Researcher: The starting design is a nanobody against a resolvase/invertase-type recombinase catalytic domain-containing protein from Bosea.

The target, possibly one domain of that protein: MTVYQVKAFTRTSKENKRAASAAEALRLFREMQTGSGVTSCAVFQKGVLVSQSELERAANREQNLRA

The starting nanobody: EVQLLESGGGEVQPGGSLRLSCAASGFTISDYAMSWYRQAPGKQREWVSTIRTNGRIYYAESVKGRFTISRDNAKNTLYLQMSSLRAEDTAVYYCAAADDGYITLFFPHEEAMKYWGQGTLVTVKP

Here is the predicted structure of the unmutated complex.
Amino acid sequence: MTVYQVKAFTRTSKENKRAASAAEALRLFREMQTGSGVTSCAVFQKGVLVSQSELERAANREQNLRA
Amino acid sequence: EVQLLESGGGEVQPGGSLRLSCAASGFTISDYAMSWYRQAPGKQREWVSTIRTNGRIYYAESVKGRFTISRDNAKNTLYLQMSSLRAEDTAVYYCAAADDGYITLFFPHEEAMKYWGQGTLVTVKP
Repeated sequence: MTVYQVKAFTRTSKENKRAASAAEALRLFREMQTGSGVTSCAVFQKGVLVSQSELERAANREQNLRA
Repeated sequence: EVQLLESGGGEVQPGGSLRLSCAASGFTISDYAMSWYRQAPGKQREWVSTIRTNGRIYYAESVKGRFTISRDNAKNTLYLQMSSLRAEDTAVYYCAAADDGYITLFFPHEEAMKYWGQGTLVTVKP
């Protein structure tokens, strides 16, 4: 089940990867934003933009639930 | 509640000038990357300019030297000073805000914008 989409944009292209958790989405975001030619990188949940701070909080909640 | 409200659009002759304003509420504009986009009838929305949280400024090549983006943090307002206007500048102009961490280079993609204004129409008469 896909929970998040991480999109990285260049001048000519868009790369989209899916993540099953906020923690995975945050990891992908940090990786993909460093790609060559990337002008912006954003995270979505069910088509709705999620800020980096919101994503960090969600990842913390996921860890607390597992603990 | 977050709101971006553009104003200042109107009709102008070629070579004329206009100043657009975008008043923000519900957030502090200095905490976001602030951008202007425009959409001409029948065309895709295109990026015009961005001012980053650290004050770095970028322009689309088509407006460089003619448009100036600025902000007044005390008034929480973004501006676009447009001069030497041409018929090709006719469009609805939108202000938009993004998490600055989502912007890595110039001309950010519109899908990275979190908040949008309703737009203000600029018409440059032929």

How does it sit on the target?

Modeller: The prediction cannot place it reliably. All structures and binding effects here are computed, and none is measured in a laboratory. Numbering runs sequentially along each chain, without an antibody scheme. Each candidate is made from, and compared with, the best design so far, which is the template.

Researcher: What does F107G do, in the nanobody's CDR3 loop?

Modeller: It scores below the starting design. Glycine removes an aromatic ring and frees the backbone, but neither version has a dependable position on the target, so I cannot point to a lost contact.

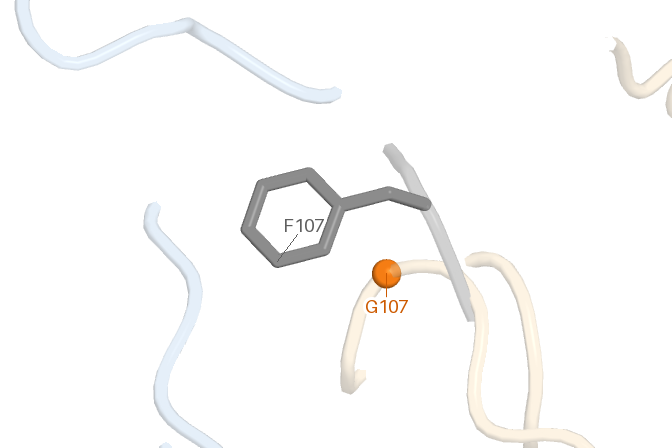
F107G, with the old binder laid onto the new pose, the old side chain gray and the new residue orange; target residues, otherwise blue, are too distant to be drawn. The close-ups each come from a single predicted structure, whose polar contacts are dashed; the text counts only contacts that most of the models share.

Researcher: And H109L with E111N, further along CDR3?

Modeller: The pair is predicted to bind worse. A polar ring becomes hydrocarbon and a negative charge becomes a neutral amide. The placement stays uncertain, and the two effects cannot be separated.

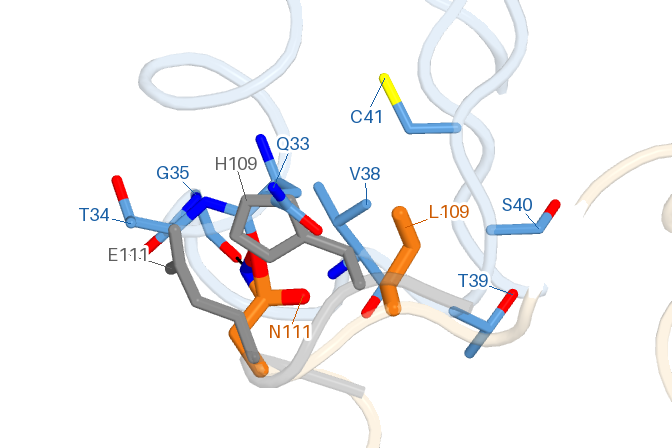
H109L and E111N, with the old binder laid onto the new pose, beside target residues including Q33, T39 and S40.

Researcher: What about G101I, in the same loop?

Modeller: That is a predicted loss. Isoleucine adds bulk and restricts the backbone, so the loop may need glycine's small size or flexibility, though there is no trustworthy pose to confirm it.

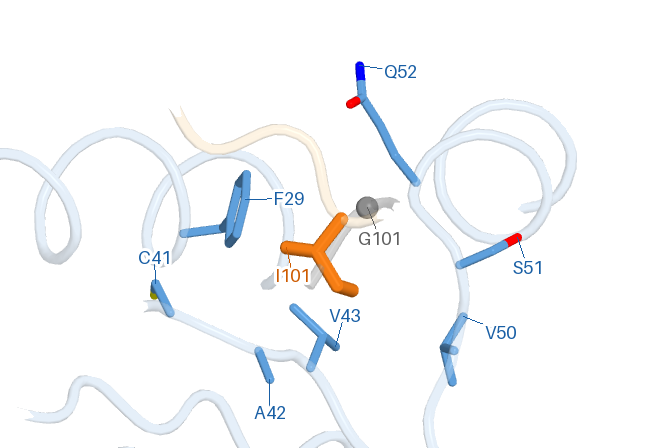
G101I, with the old binder laid onto the new pose, beside target residues including F29, C41 and Q52.

Researcher: How does H109M fare?

Modeller: It is inferior by the score. Methionine is flexible and largely nonpolar, without the hydrogen-bonding ring of histidine. The complex is too uncertain to show which difference matters.

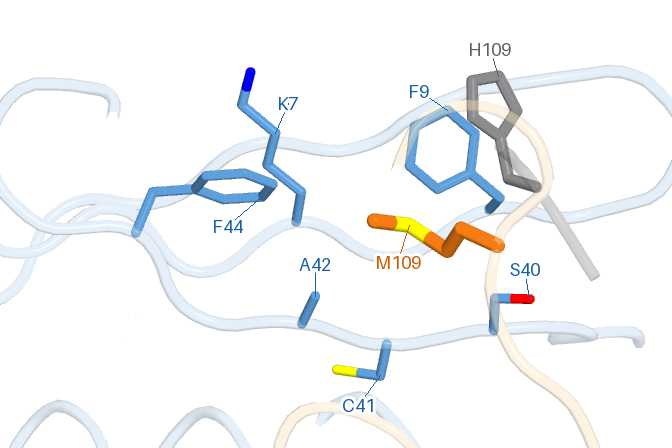
H109M with target residues including K7, F9 and S40.

Researcher: And Y102A, also in CDR3?

Modeller: This candidate is expected to be a weaker binder. Cutting tyrosine back to a methyl group removes a broad surface that could be buried, but without a reliable pose that remains an inference.

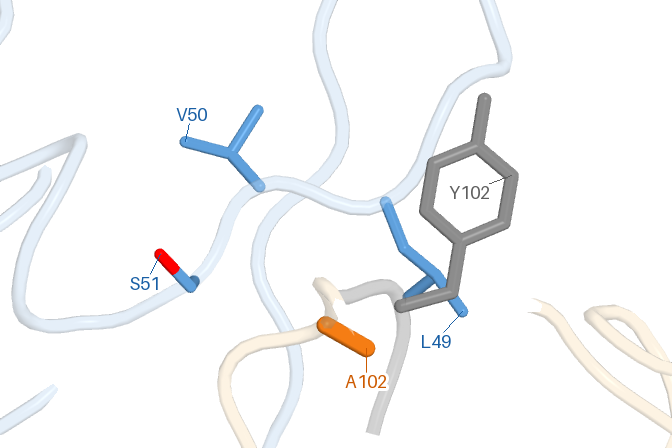
Y102A, with the old binder laid onto the new pose, beside target L49, V50 and S51.

Researcher: Suppose the loop takes L105I and K114N together.

Modeller: They score below the template. One moves a side-chain branch closer to the backbone, and the other removes a positive charge. The binding position remains unresolved, and neither edit can be blamed alone.

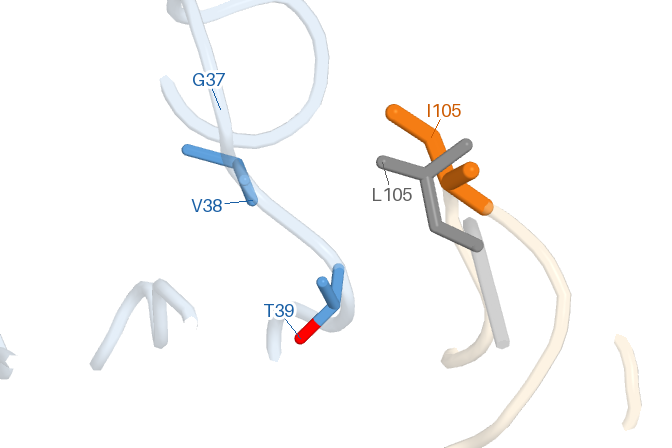
L105I with target G37, V38 and T39.

Researcher: What happens with D99N, near the beginning of CDR3?

Modeller: It is predicted to bind worse, so the starting design remains the template. Asparagine keeps roughly the shape of aspartate without its charge. That suggests the carboxylate is useful, although no partner can be assigned in this candidate.

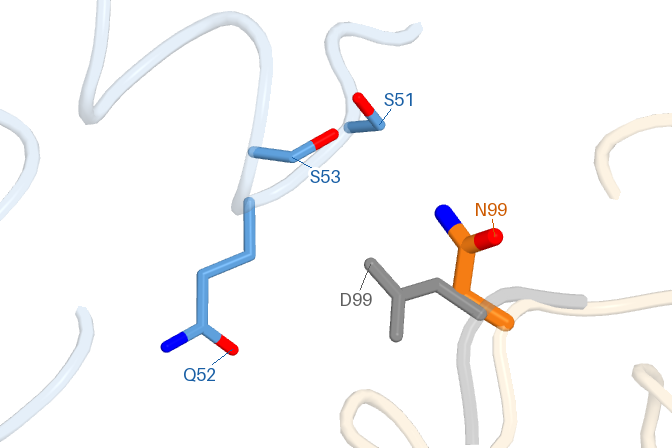
D99N with target S51, Q52 and S53.

Researcher: And K114R, near the other end?

Modeller: That is a predicted gain, and it becomes the template. The nanobody now has a well-defined pose, with its R114 resting against target L49 and forming a salt bridge to E54 on a target helix. Lysine is positive too, so the advantage may come from arginine's longer reach and flat, broad tip.

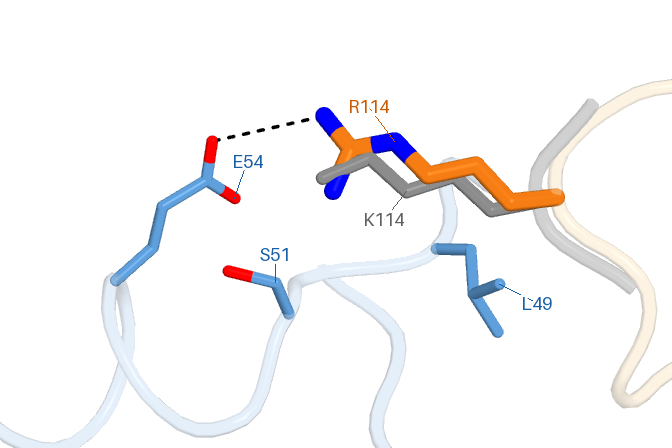
K114R with target L49, S51 and E54.

Researcher: With R114 in place, what does F107A do?

Modeller: It scores above the template and is carried forward. The phenylalanine lies against target R11, while its backbone hydrogen-bonds to target T39. Alanine gives up the R11 contact and keeps the bond. The ring seems dispensable in this setting, but the contacts do not explain why removing it helps.

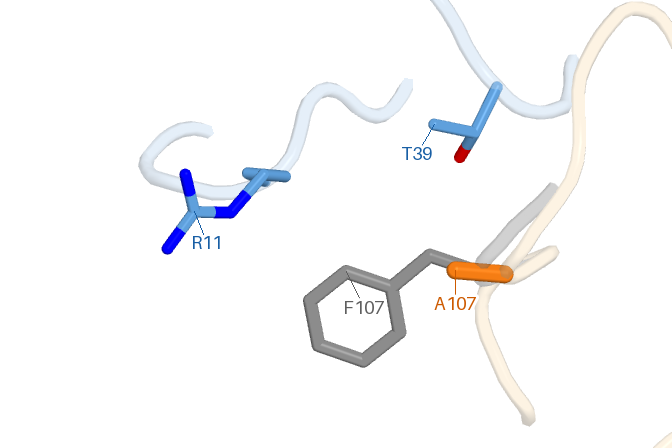
F107A with target R11 and T39.

Researcher: How about D99K with G101L?

Modeller: That is a large predicted loss, and the template stands. In the template, binder D99 hydrogen-bonds to the backbone of target Q52, and the backbone of binder G101 bonds to target Q33. After the edits, the nanobody can no longer be placed reliably. Lysine cannot accept a hydrogen bond as aspartate does, and leucine may crowd or reshape the loop. Either or both could be responsible.

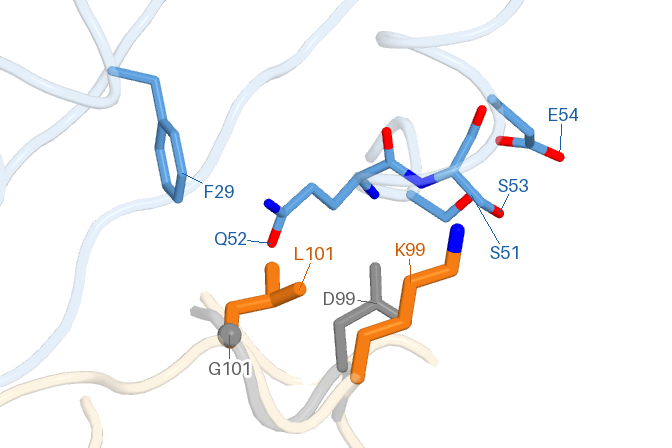
D99K and G101L, laid onto the earlier design's pose, with target residues including F29, Q52 and E54.

Researcher: What does Y102I do?

Modeller: It scores far below the template. Tyrosine nestles among target F29, C41, A42, L49 and Q52, and hydrogen-bonds to the backbone of target V50 and Q52. Isoleucine keeps only the main-chain bond with target C41, and binder D99 also loses its bond to Q52. Being hydrophobic is apparently insufficient: a short, branched side chain probably cannot span the space that the ring fills.

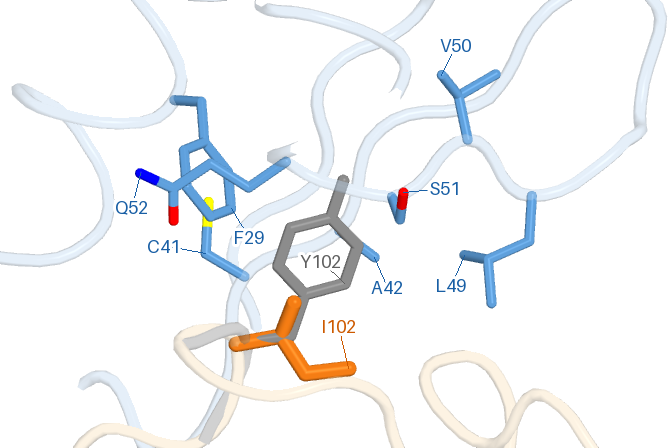
Y102I with target residues including F29, C41, A42 and L49.

Researcher: And M113F, beside the arginine in CDR3?

Modeller: It is superior by the score and becomes the template. Methionine and phenylalanine both only graze target L49, so the contacts offer no explanation. The stiffer ring might help hold the loop's shape, but that is conjecture.

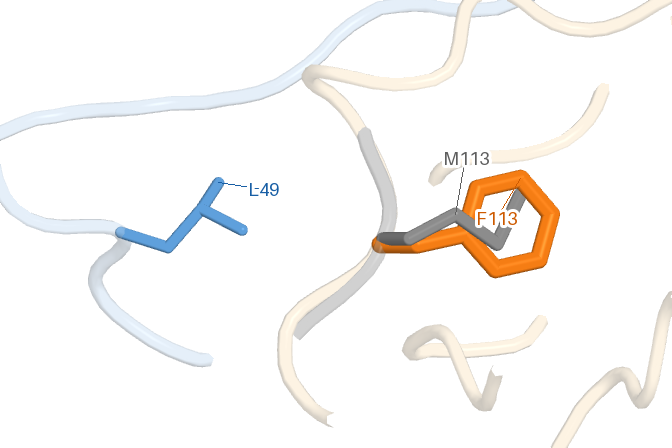
M113F with target L49.

Researcher: What about F106G together with A107F?

Modeller: This candidate is expected to be a stronger binder, and both edits are kept. Binder position 106 has only marginal contact with target T39 before and after. At 107, the returning ring lies against target R11 again, and the backbone bond to T39 persists. Since alanine is preferred at 107 in the earlier template, the ring's value may depend on its neighbours, with glycine perhaps giving it room. The gain could also come from F106G alone, as nothing isolates either edit here.

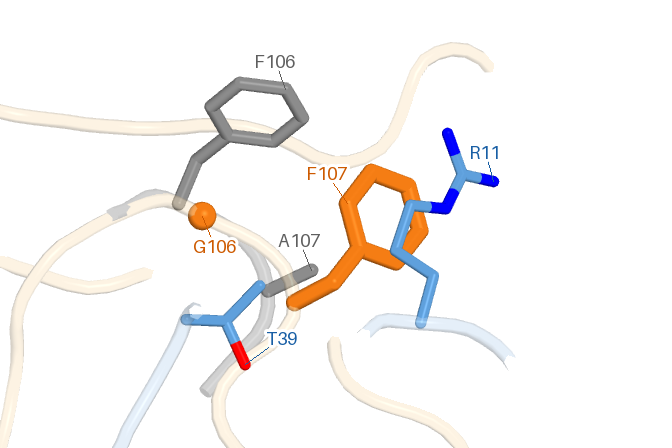
F106G and A107F with target R11 and T39.

Researcher: How do Y102F and R114G fare together?

Modeller: They score about level with the template, which stays as it is. Phenylalanine keeps the packing against target F29, C41, A42 and L49 and the main-chain bond with C41, but loses the Q52 contact and the bond to V50. Glycine at 114 gives up the salt bridge to target E54 and merely brushes L49. Meanwhile, binder T104 trades its packing against target T39 for hydrogen bonds to the backbone of V38 and T39. The tyrosine hydroxyl and the salt bridge may be dispensable in this template, or the changes may offset one another.

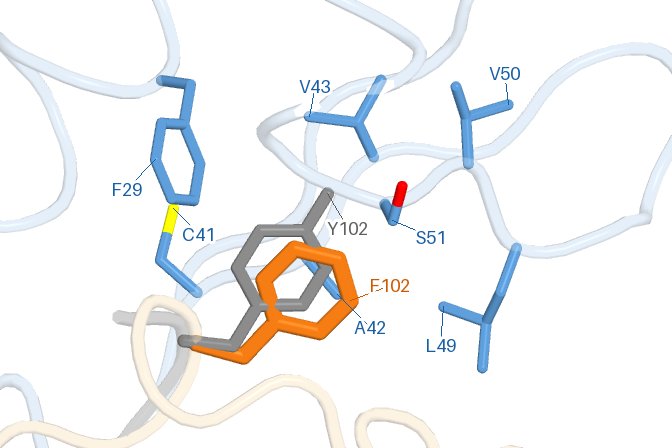
Y102F with target residues including F29, C41, L49 and V50.

Researcher: And Y102I on the current template?

Modeller: It is predicted to bind far worse. The tyrosine's packing and hydrogen bonds give way to a complex with no dependable arrangement. Set beside the phenylalanine candidate, this points to the aromatic ring as the important feature at 102.

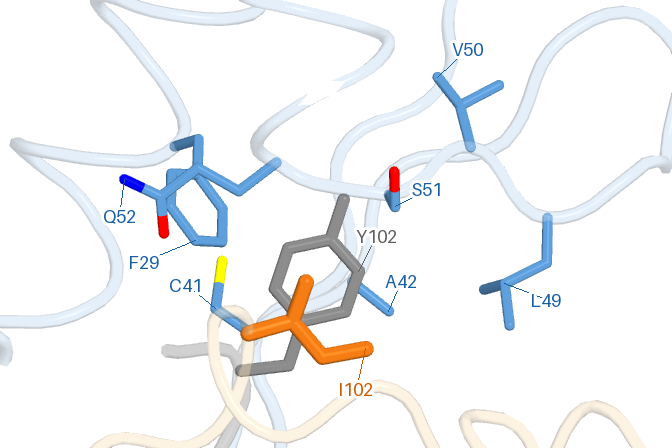
Y102I with target residues including F29, A42, V50 and Q52.

Researcher: What does H109L do by itself?

Modeller: It brings a large predicted loss and is not kept. Histidine sits against F9 on a target strand, while its backbone hydrogen-bonds to target S40. With leucine, the pose becomes uncertain. Methionine also scores below histidine in the starting design, so a flat, polar ring may suit the surface by F9 better than an aliphatic chain does.

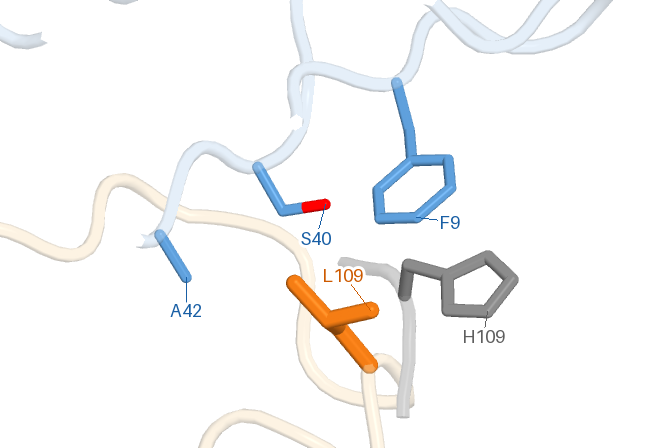
H109L with target F9, S40 and A42.

Researcher: And L105M?

Modeller: Predicted binding is essentially unchanged, so the template keeps leucine. Both residues lean against target T39 and share a main-chain hydrogen bond with it. That bond needs no particular side chain, and methionine seems to supply similar nonpolar contact.

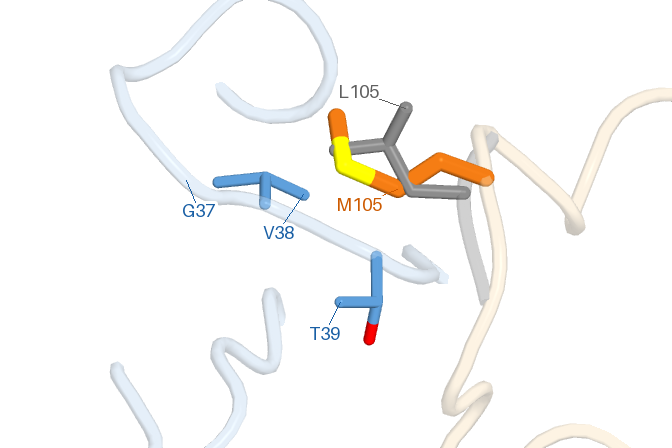
L105M with target G37, V38 and T39.

Researcher: Which design comes out best overall?

Modeller: The template carrying F106G, M113F and K114R, with position 107 back at its original phenylalanine. It scores far above the start, and its interface is predicted with confidence.

Its sequence: EVQLLESGGGEVQPGGSLRLSCAASGFTISDYAMSWYRQAPGKQREWVSTIRTNGRIYYAESVKGRFTISRDNAKNTLYLQMSSLRAEDTAVYYCAAADDGYITLGFPHEEAFRYWGQGTLVTVKP

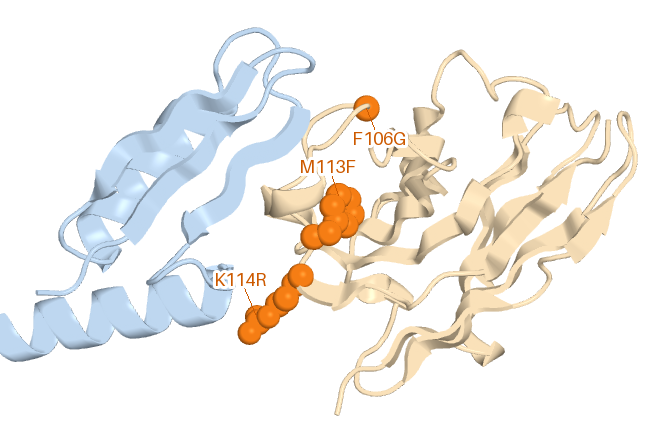
The whole final complex, with the target pale blue, the binder pale orange and the side chains that differ from the start as orange spheres.

Researcher: So what does this target want from a binder?

Modeller: The predictions favor a CDR3 that lies along the target strand from T39 to A42, held by backbone hydrogen bonds from binder Y102, T104, L105, F107 and H109. Among side chains, they most clearly favor an aromatic ring at 102, set among target F29, C41, A42 and L49, and histidine at 109 against target F9.

Around that core, the best design has D99 bonding to target Q52, G101 bonding to target Q33, and E111 pairing with target K7 and K14 while touching F9. The predictions favor keeping aspartate at 99 and glycine at 101. An acid at 111 suits those lysines, though no edit tests it alone. Arginine is favored over lysine at 114, near target E54, yet glycine there is tolerated alongside Y102F. Phenylalanine at 113 and the G106 and F107 pairing are favored for less clear reasons, and 105 accepts leucine or methionine.

The changes to avoid, by these predictions, are a small or branched aliphatic residue at 102, an aliphatic chain at 109, removing or reversing the charge at 99, and adding bulk at 101.